The starting design was a nanobody set against the large ribosomal subunit protein eL33 from Ignisphaera aggregans.

Target sequence: MSYVSSSTRGIIIGYRKSRARQYCNQVLVKLFTDPKNVARFIGANVVVKDFYNNIYRGRVVRVHSYRNCVVIARFKPNIPGQAIGLYVDLFKT

Starting nanobody: QVQLVESGGGLVQAGGSLRLSCAASGSDLSKKFMGWYRQAPGKQRELVAAINLFGSTEYADSVKGRFTLSRDNAKNTVYLQMNSLKPEDTAVYYCNVFGRDDYWGQGTQVTVSS

Computed backbone of the complex, before any changes:
């Protein structure tokens, strides 16, 4: 067990999509961290604040690209389309 | 076909300044996420600065207050103004367009001598 929390900033770059559908509760998040640290954020909390100070909370469910530092985060409730391009905080206790 | 061309690198003494440019062709940068990364020999590539679709910027802690990222949409170009340079800023600097697809420039060398 570690007392040191991992935290980083990131940015929402889009919704997760398949060929036939968009997953409205899952987004791609680019992490501003060292590529070797990306896996540390699986299961991390994700917090984003919009222009109106509404707070949305999600969780990292898996890594999308280790090389490009992109993860998939699931939000509850679904994050609005206006959140694309917002900076987020990620942390794991 | 998206091409990114970095320029403005070079040799500078500590405390000096450089301005890096990244000119794009084949893509409208005003609708893209942009960043500058750097990689020193034997080190992992690291984010230096990013700009979102709203023009808001984020910086690595090591460069905050010294580097400024800006965008000129009319010239389809982003800039990285680097002030108060330190020897630890020595690296190849890469322009990156990221999103669904990632595009990288060829890199420009910045060397800061003491």
């Amino acid at each position: 067990m570690s007392y040191v929390s991992s935290s980083t900033r990131g940015i929402i770059i889009g919704y997760r999509k398949s060929r036939a559908r968009q997953y409205c509760n899952q987004v791609l998040v680019k992490l501003f961290t060292d590529p070797k640290n990306v896996a540390r954020f699986i299961g991390a909390n994700v917090v984003v604040k919009d222009f109106y100070n509404n707070i949305y909370r999600g969780r990292v469910v898996r890594v999308h690209s280790y090389r490009n530092c992109v993860v998939i985060a699931r939000f509850k409730p679904n994050i609005p389309g206006q959140a694309i391009g917002l900076y987020v905080d990620l942390f794991k206790t | 076909q998206v091409q990114l061309v970095e320029s403005g690198g070079g040799l500078v003494q500590a405390g000096g300044s450089l301005r890096l440019s990244c000119a794009a062709s084949g893509s409208d940068l005003s609708k893209k996420f942009m960043g500058w990364y750097r990689q020193a020999p034997g080190k992992q590539r690291e984010l230096v600065a990013a700009i979102n679709l709203f023009g808001s910027t984020e910086y690595a802690d090591s460069v905050k207050g010294r580097f400024t990222l800006s965008r000129d949409n009319a010239k389809n170009t982003v800039y990285l103004q680097m002030n108060s340079l330190k020897p630890e800023d020595t690296a190849v600097y890469y322009c990156n367009v990221f999103g669904r697809d990632d595009y990288w420039g060829q890199g420009t060398q910045v060397t800061v001598s003491s």

Residues are numbered sequentially along each chain, not by an antibody scheme. All structures and binding effects here are model predictions, and experiments might show otherwise.

The nanobody's CDR2 lay along the target strand carrying Gly85 and Tyr87. Its Ala50, Asn52 and Ser56 made backbone hydrogen bonds with Tyr87, while its Phe54 rested on target Phe51 and its Glu58 paired with target Arg9. Binder Phe33 in CDR1 and Phe98 in CDR3 covered target Ile11 and Ile13, and binder Asp102 formed a salt bridge with target Lys30. From the framework, Leu47 leaned on target Phe32.

Each variant was made from the template, the best design up to that point, and compared with it.

## Variant 1: position 50

Valine in place of Ala50 in CDR2 improved predicted binding. Alanine had touched target Phe32, whereas valine packed against both Phe32 and Tyr87, probably because its branched side chain better filled the space beside the two rings. This variant became the template.

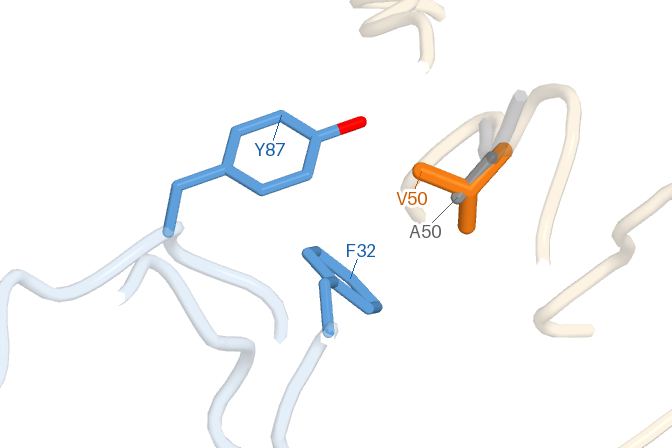
Valine in place of Ala50 beside target Phe32 and Tyr87, with the old side chain gray, the new one orange and target residues blue. Each close-up shows one of several predicted models, with close polar atoms joined by dashes; the text follows the consensus of the predictions, so the two can differ.

## Variant 2: positions 54 and 98

With isoleucine in place of Phe54 and tyrosine in place of Phe98, the modelled interface deteriorated sharply. The original rings had covered separate patches of the target: Phe51, Gly85 and Leu86 for the first, and Ile11, Ile13 and Lys30 for the second. No reliable pose emerged, so neither swap could be singled out, and both were dropped.

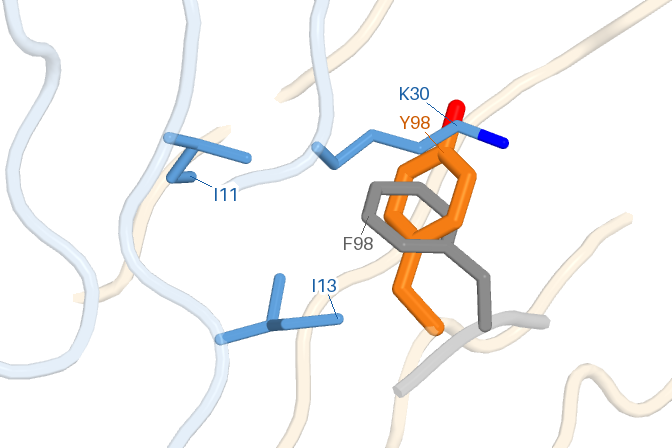
Tyrosine in place of Phe98, with target Ile11, Ile13 and Lys30.

## Variant 3: positions 57 and 99

Serine in place of Thr57 and lysine in place of Gly99 left predicted binding essentially unchanged. Before and after, position 57 only grazed target Tyr87 and position 99 only grazed target Ile13, which may explain the tolerance. The template stayed as it was.

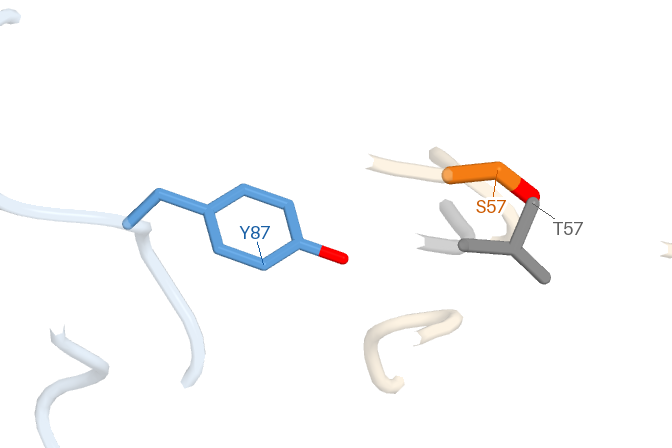
Serine in place of Thr57, near target Tyr87.

## Variant 4: positions 54 and 102

Tyrosine in place of Phe54, together with leucine in place of Asp102 in CDR3, made no real difference to predicted binding. Tyrosine kept the ring's packing and added hydrogen bonds to the backbone of target Gln82 and Ile84. Leucine settled against target Asn68, which aspartate had hardly reached in this template. The added contacts brought no net gain, and the pair was not kept.

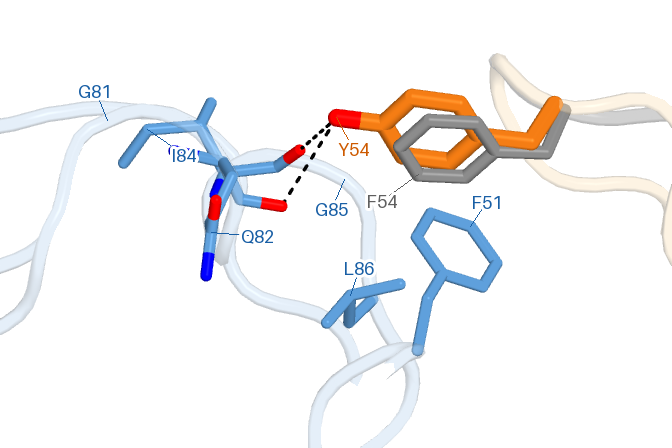
Tyrosine in place of Phe54, among target Phe51, Gln82, Ile84, Gly85 and Leu86.

## Variant 5: position 98

Predicted binding was reduced by isoleucine in place of Phe98. The smaller side chain still met target Lys30 but no longer reached Ile11 or Ile13, and binder Arg100 lost a hydrogen bond to the backbone of target Tyr15. Either loss could have mattered in this setting. Phenylalanine stayed.

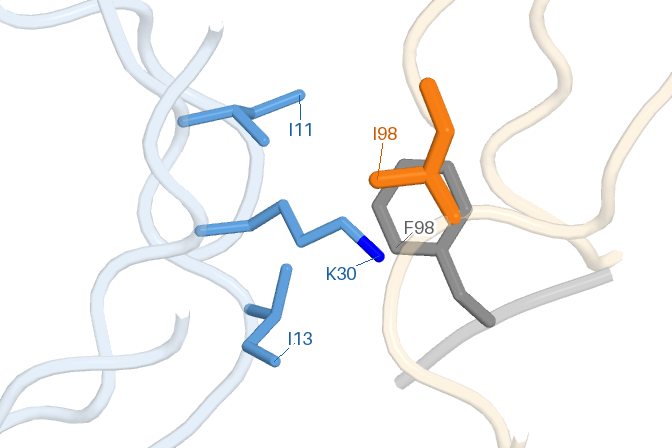
Isoleucine in place of Phe98, with target Ile11, Ile13 and Lys30.

## Variant 6: position 33

Histidine in place of Phe33 in CDR1 left predicted binding about level. The smaller, more polar ring held on to target Ile11 and Gly85 and let go of Ile13, suggesting that this last contact was dispensable. The swap was not adopted.

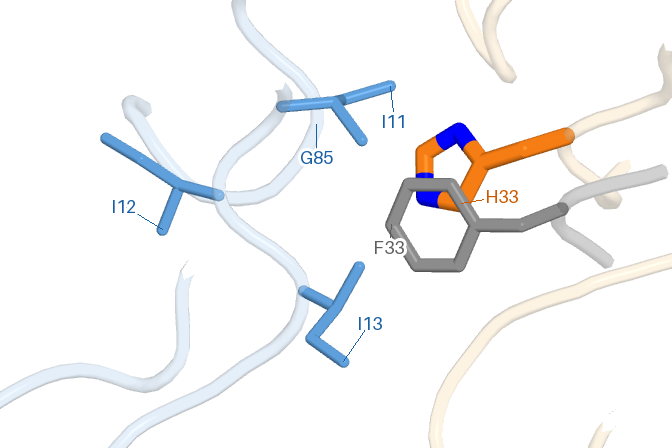
Histidine in place of Phe33, with target Ile11, Ile13 and Gly85.

## Variant 7: positions 33 and 58

Aspartate in place of Phe33 and leucine in place of Glu58 greatly reduced predicted binding, and the nanobody could not be placed with confidence. The swaps put a charge where a ring had covered target Ile11 and Ile13, and removed the salt bridge partner of target Arg9. This variant alone could not separate the effects, and it was discarded.

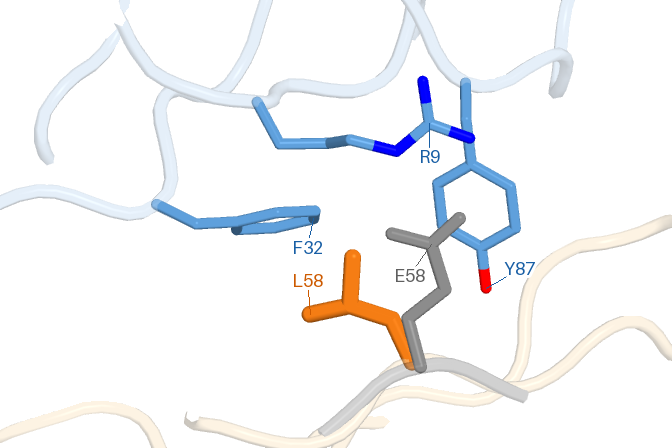
Leucine in place of Glu58, laid onto the template's pose beside target Arg9, Phe32 and Tyr87.

## Variant 8: position 54

On its own, tyrosine in place of Phe54 improved the modelled interface. The ring still packed against target Phe51, Gly85 and Leu86, and the residue now hydrogen-bonded to the backbone of Gln82 and Ile84. The added hydroxyl plausibly supplied a polar anchor at no cost in packing. By comparison, Leu102 appeared to have cancelled this gain in variant 4. Tyr54 entered the template.

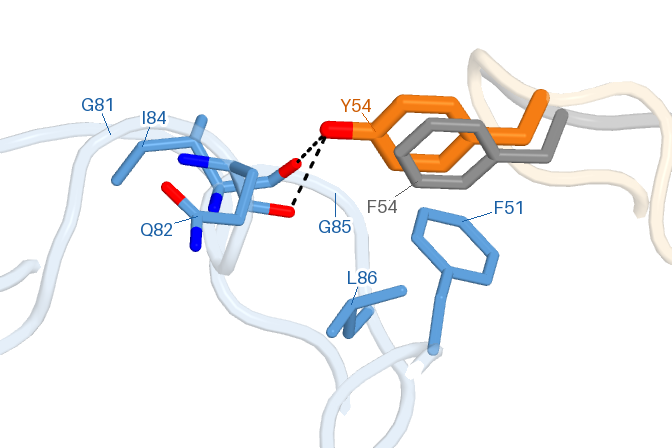
Tyrosine in place of Phe54, with target Phe51 and the stretch around Gln82, Ile84 and Leu86.

## Variant 9: positions 53 and 58

Predicted binding improved with lysine in place of Leu53 and leucine in place of Glu58, both in CDR2. Leu58 gave up the salt bridge but packed against target Arg9, Phe32 and Tyr87, where glutamate had packed only on Tyr87. Lys53 merely brushed target Ile84, and both it and binder Tyr54 lost contact with target Gly85. Broader nonpolar packing at 58 was a likely source of the gain, though the swaps were not separated. Both were carried forward.

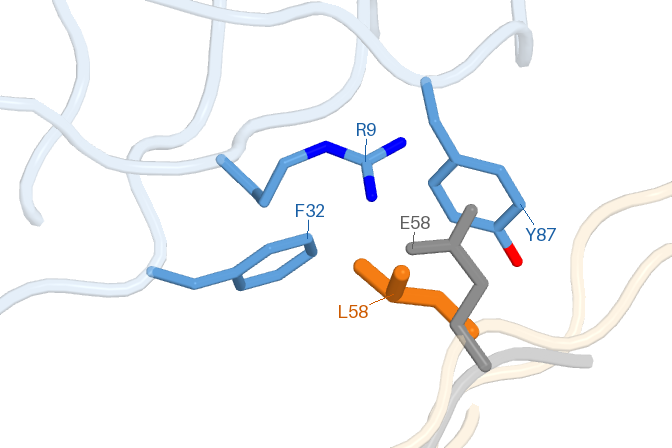
Leucine in place of Glu58, with target Arg9, Phe32 and Tyr87.

## Variant 10: positions 54 and 56

Valine in place of Tyr54 and leucine in place of Ser56 caused a large reduction in predicted binding. Valine found no stable contact, forfeiting tyrosine's packing on target Phe51 and Leu86 and its hydrogen bond to Gln82. Leu56 kept the backbone bond with target Tyr87 and reached Phe51, but apparently could not substitute for the ring. Neither swap was kept.

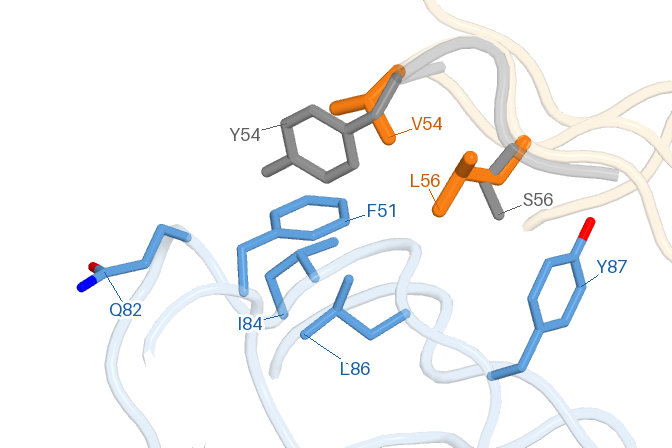
Valine in place of Tyr54 and leucine in place of Ser56, with target Phe51, Gln82, Leu86 and Tyr87.

## Variant 11: position 50

Alanine in place of Val50 reduced predicted binding. The backbone hydrogen bond with target Tyr87 survived, but packing on Phe32 and Tyr87 vanished, and binder Tyr54 regaining target Gly85 did not compensate. This reversal of variant 1 supported the value of valine's bulk, and Val50 stayed.

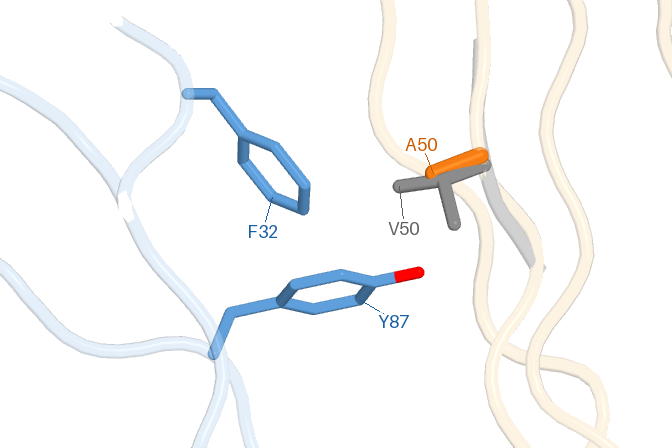
Alanine in place of Val50, beside target Phe32 and Tyr87.

## Variant 12: positions 33 and 50

The modelled interface deteriorated severely with aspartate in place of Phe33 and alanine in place of Val50, leaving no dependable pose. Ala50 alone had cost less, so aspartate seemed to add real damage, perhaps by bringing a charge against target Ile11 and Ile13. The template was retained.

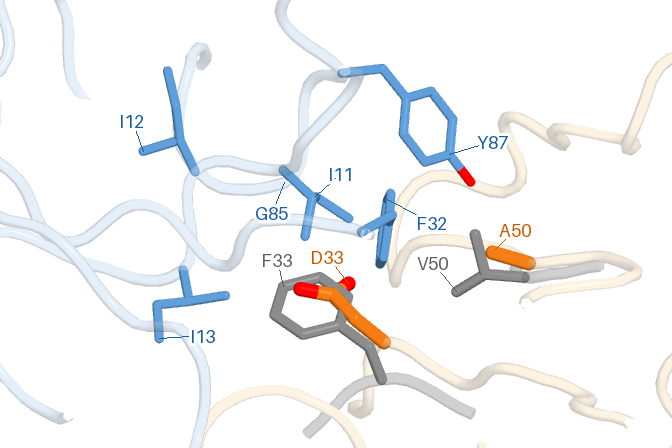
Aspartate in place of Phe33 and alanine in place of Val50, laid onto the template's pose with target Ile11, Ile13, Phe32 and Tyr87.

## Variant 13: positions 56 and 58

Glycine in place of Ser56 and arginine in place of Leu58 greatly reduced predicted binding. Gly56 preserved the backbone bond with target Tyr87. Arg58 touched Tyr87 but lost target Arg9 and Phe32, and binder Gln44 came away from target Asp34. Repulsion between the arginines may have contributed, as may the flexibility of glycine. Both swaps were dropped.

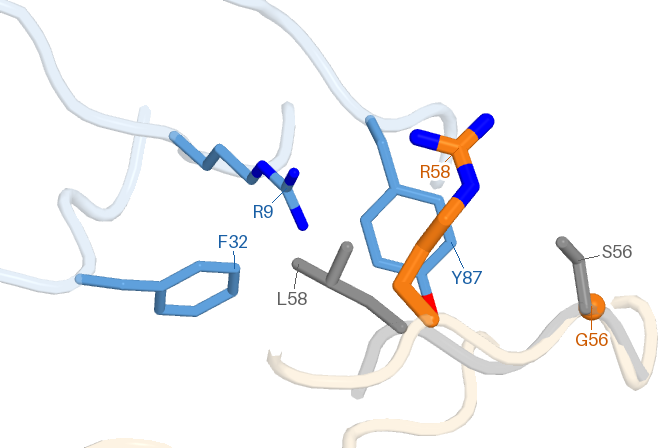
Arginine in place of Leu58 and glycine in place of Ser56, with target Arg9, Phe32 and Tyr87.

## Variant 14: positions 33 and 58

Aspartate in place of Phe33, paired with alanine in place of Leu58, sharply reduced predicted binding. No trustworthy pose remained to inspect. Alanine was probably too short to cover target Arg9, Phe32 and Tyr87 as leucine had, but Asp33 was common to every such collapse involving its position. The variant was set aside.

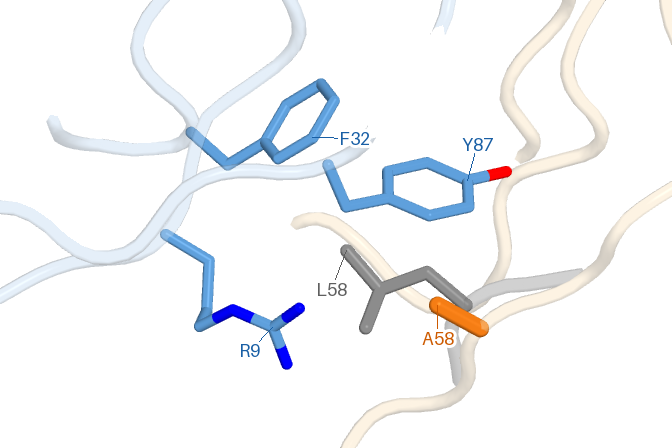
Alanine in place of Leu58, laid onto the template's pose near target Arg9, Phe32 and Tyr87.

## Variant 15: position 33

With tryptophan in place of Phe33, the modelled interface deteriorated. The larger ring kept target Ile11, Ile13 and Gly85 and also reached Ile84, so the contacts did not explain the result. Phe33 remained in the template.

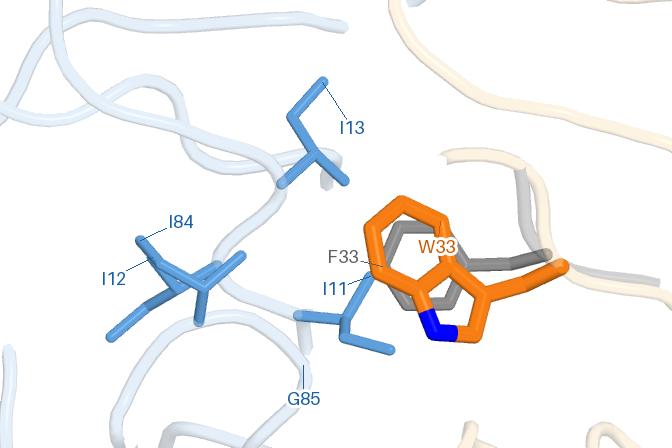
Tryptophan in place of Phe33, with target Ile11, Ile13, Ile84 and Gly85.

## Variant 16: positions 50 and 98

Threonine in place of Val50 and glutamate in place of Phe98 reduced predicted binding. Threonine, shaped much like valine, kept the same contacts. Glutamate formed a salt bridge with target Lys30 but gave up the ring's packing on Ile11, Ile13, Lys30 and Phe32, while binder Asp102 stopped packing on target Asn68. The new charge pair apparently could not offset these changes, and neither swap was kept.

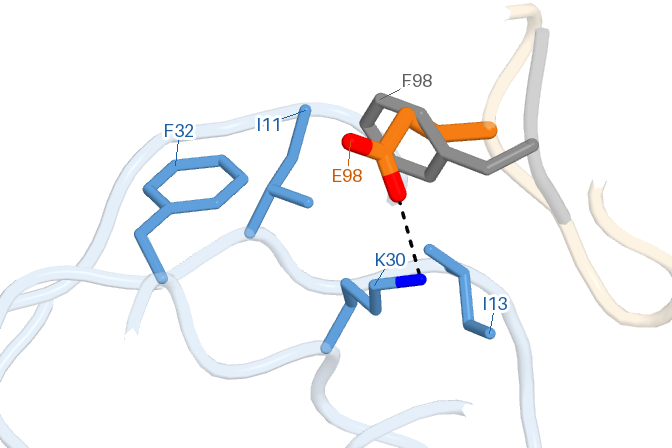
Glutamate in place of Phe98, with target Ile11, Ile13, Lys30 and Phe32.

## Variant 17: positions 54 and 99

Predicted binding was much reduced by aspartate in place of Tyr54 and alanine in place of Gly99, and the pose became uncertain. Position 99 had hardly touched the target and had tolerated lysine in variant 3. Losing the ring against target Phe51 and Leu86 was therefore the likelier cause. The template stood.

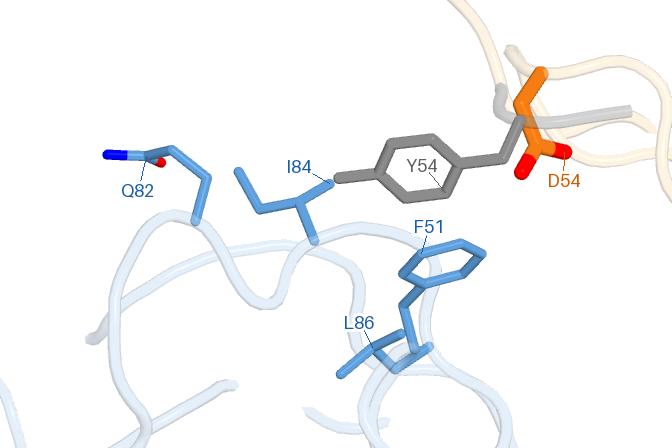
Aspartate in place of Tyr54, with target Phe51, Gln82, Ile84 and Leu86.

## Variant 18: positions 58 and 102

The modelled interface deteriorated with serine in place of Leu58 and glutamate in place of Asp102. Serine hydrogen-bonded to target Arg9 and still touched Tyr87, but no longer packed on Arg9 or Phe32. Glu102 kept the salt bridge with target Lys30 and lost Asn68. Lost packing at either site could have been responsible, and the pair was dropped.

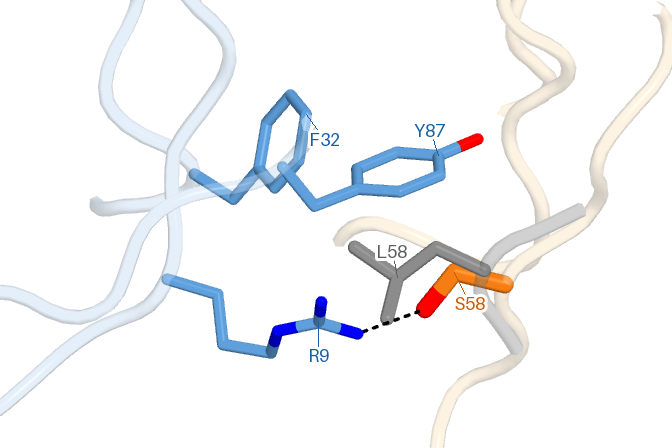
Serine in place of Leu58, with target Arg9, Phe32 and Tyr87.

## Variant 19: positions 33 and 98

Asparagine in place of Phe33 and isoleucine in place of Phe98 improved predicted binding. Of the target residues the rings had covered, Asn33 kept only Ile11 and Ile98 only Lys30, and binder Asp102 lost its packing on target Asn68. These losses did not explain the gain. Because Ile98 alone had been unfavorable on an earlier template, its effect seemed to depend on Asn33 or on the intervening CDR2 swaps. Both were carried forward.

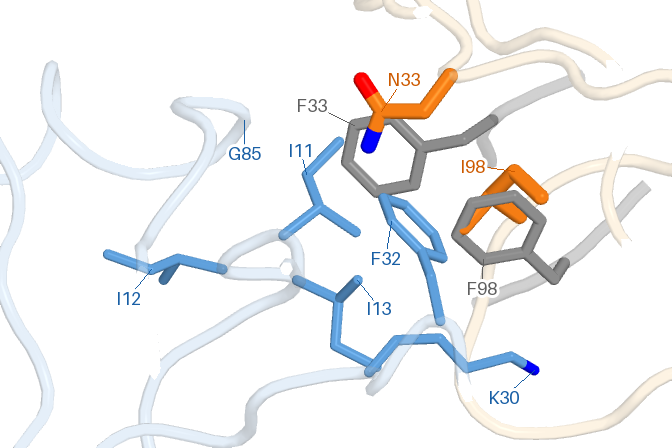
Isoleucine in place of Phe98 and asparagine in place of Phe33, with target Ile11, Ile13, Lys30, Phe32 and Gly85.

## The final design

Variant 19 was the best design overall, with a confidently modelled interface and predicted binding greatly improved over the start. It carried the swaps to Asn33, Val50, Lys53, Tyr54, Leu58 and Ile98.

Final sequence: QVQLVESGGGLVQAGGSLRLSCAASGSDLSKKNMGWYRQAPGKQRELVAVINKYGSTLYADSVKGRFTLSRDNAKNTVYLQMNSLKPEDTAVYYCNVIGRDDYWGQGTQVTVSS

In its model, binder Lys53 hydrogen-bonded to the backbone of target Ile84. In CDR3, Gly99 made a backbone hydrogen bond with target Lys30, Arg100 packed on target Leu28, and residues 100 to 102 hydrogen-bonded with target Asn68.

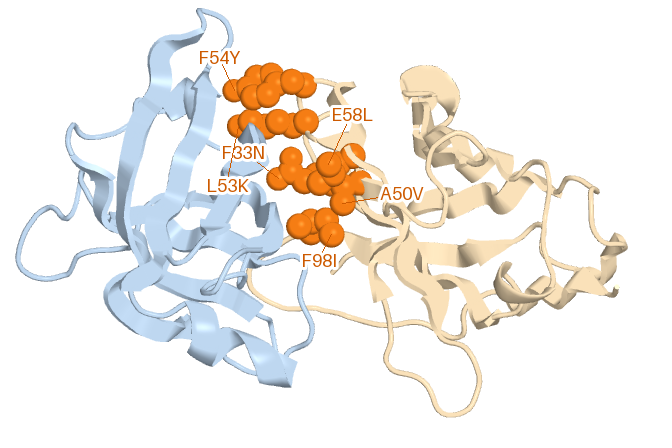
The final complex, with the target pale blue, the binder pale orange and side chains that differ from the start as orange spheres.

## What the target wants

The predictions favored a CDR2 held along target Gly85 and Tyr87 by backbone hydrogen bonds from binder positions 50, 52 and 56. Around target Phe32 and Tyr87 they favored medium-sized nonpolar side chains: valine at 50 and leucine at 58, beside framework Leu47. Position 54 did best with tyrosine, its ring against target Phe51 and Leu86 and its hydroxyl within reach of the Gln82 backbone. Asp102, which paired with target Lys30, was not bettered by variants carrying leucine or glutamate.

Binder positions 33 and 98, facing target Ile11, Ile13 and Lys30, are best treated together. The predictions favored asparagine with isoleucine over the two phenylalanines, but not isoleucine alone on an earlier template.

They disfavored alanine at 50 and tryptophan at 33. Variants with aspartate at 33, a nonaromatic residue at 54, glutamate at 98, or arginine, serine or alanine at 58 also fared badly, though always with a second swap present. More contacts or a new salt bridge did not by themselves ensure better predicted binding.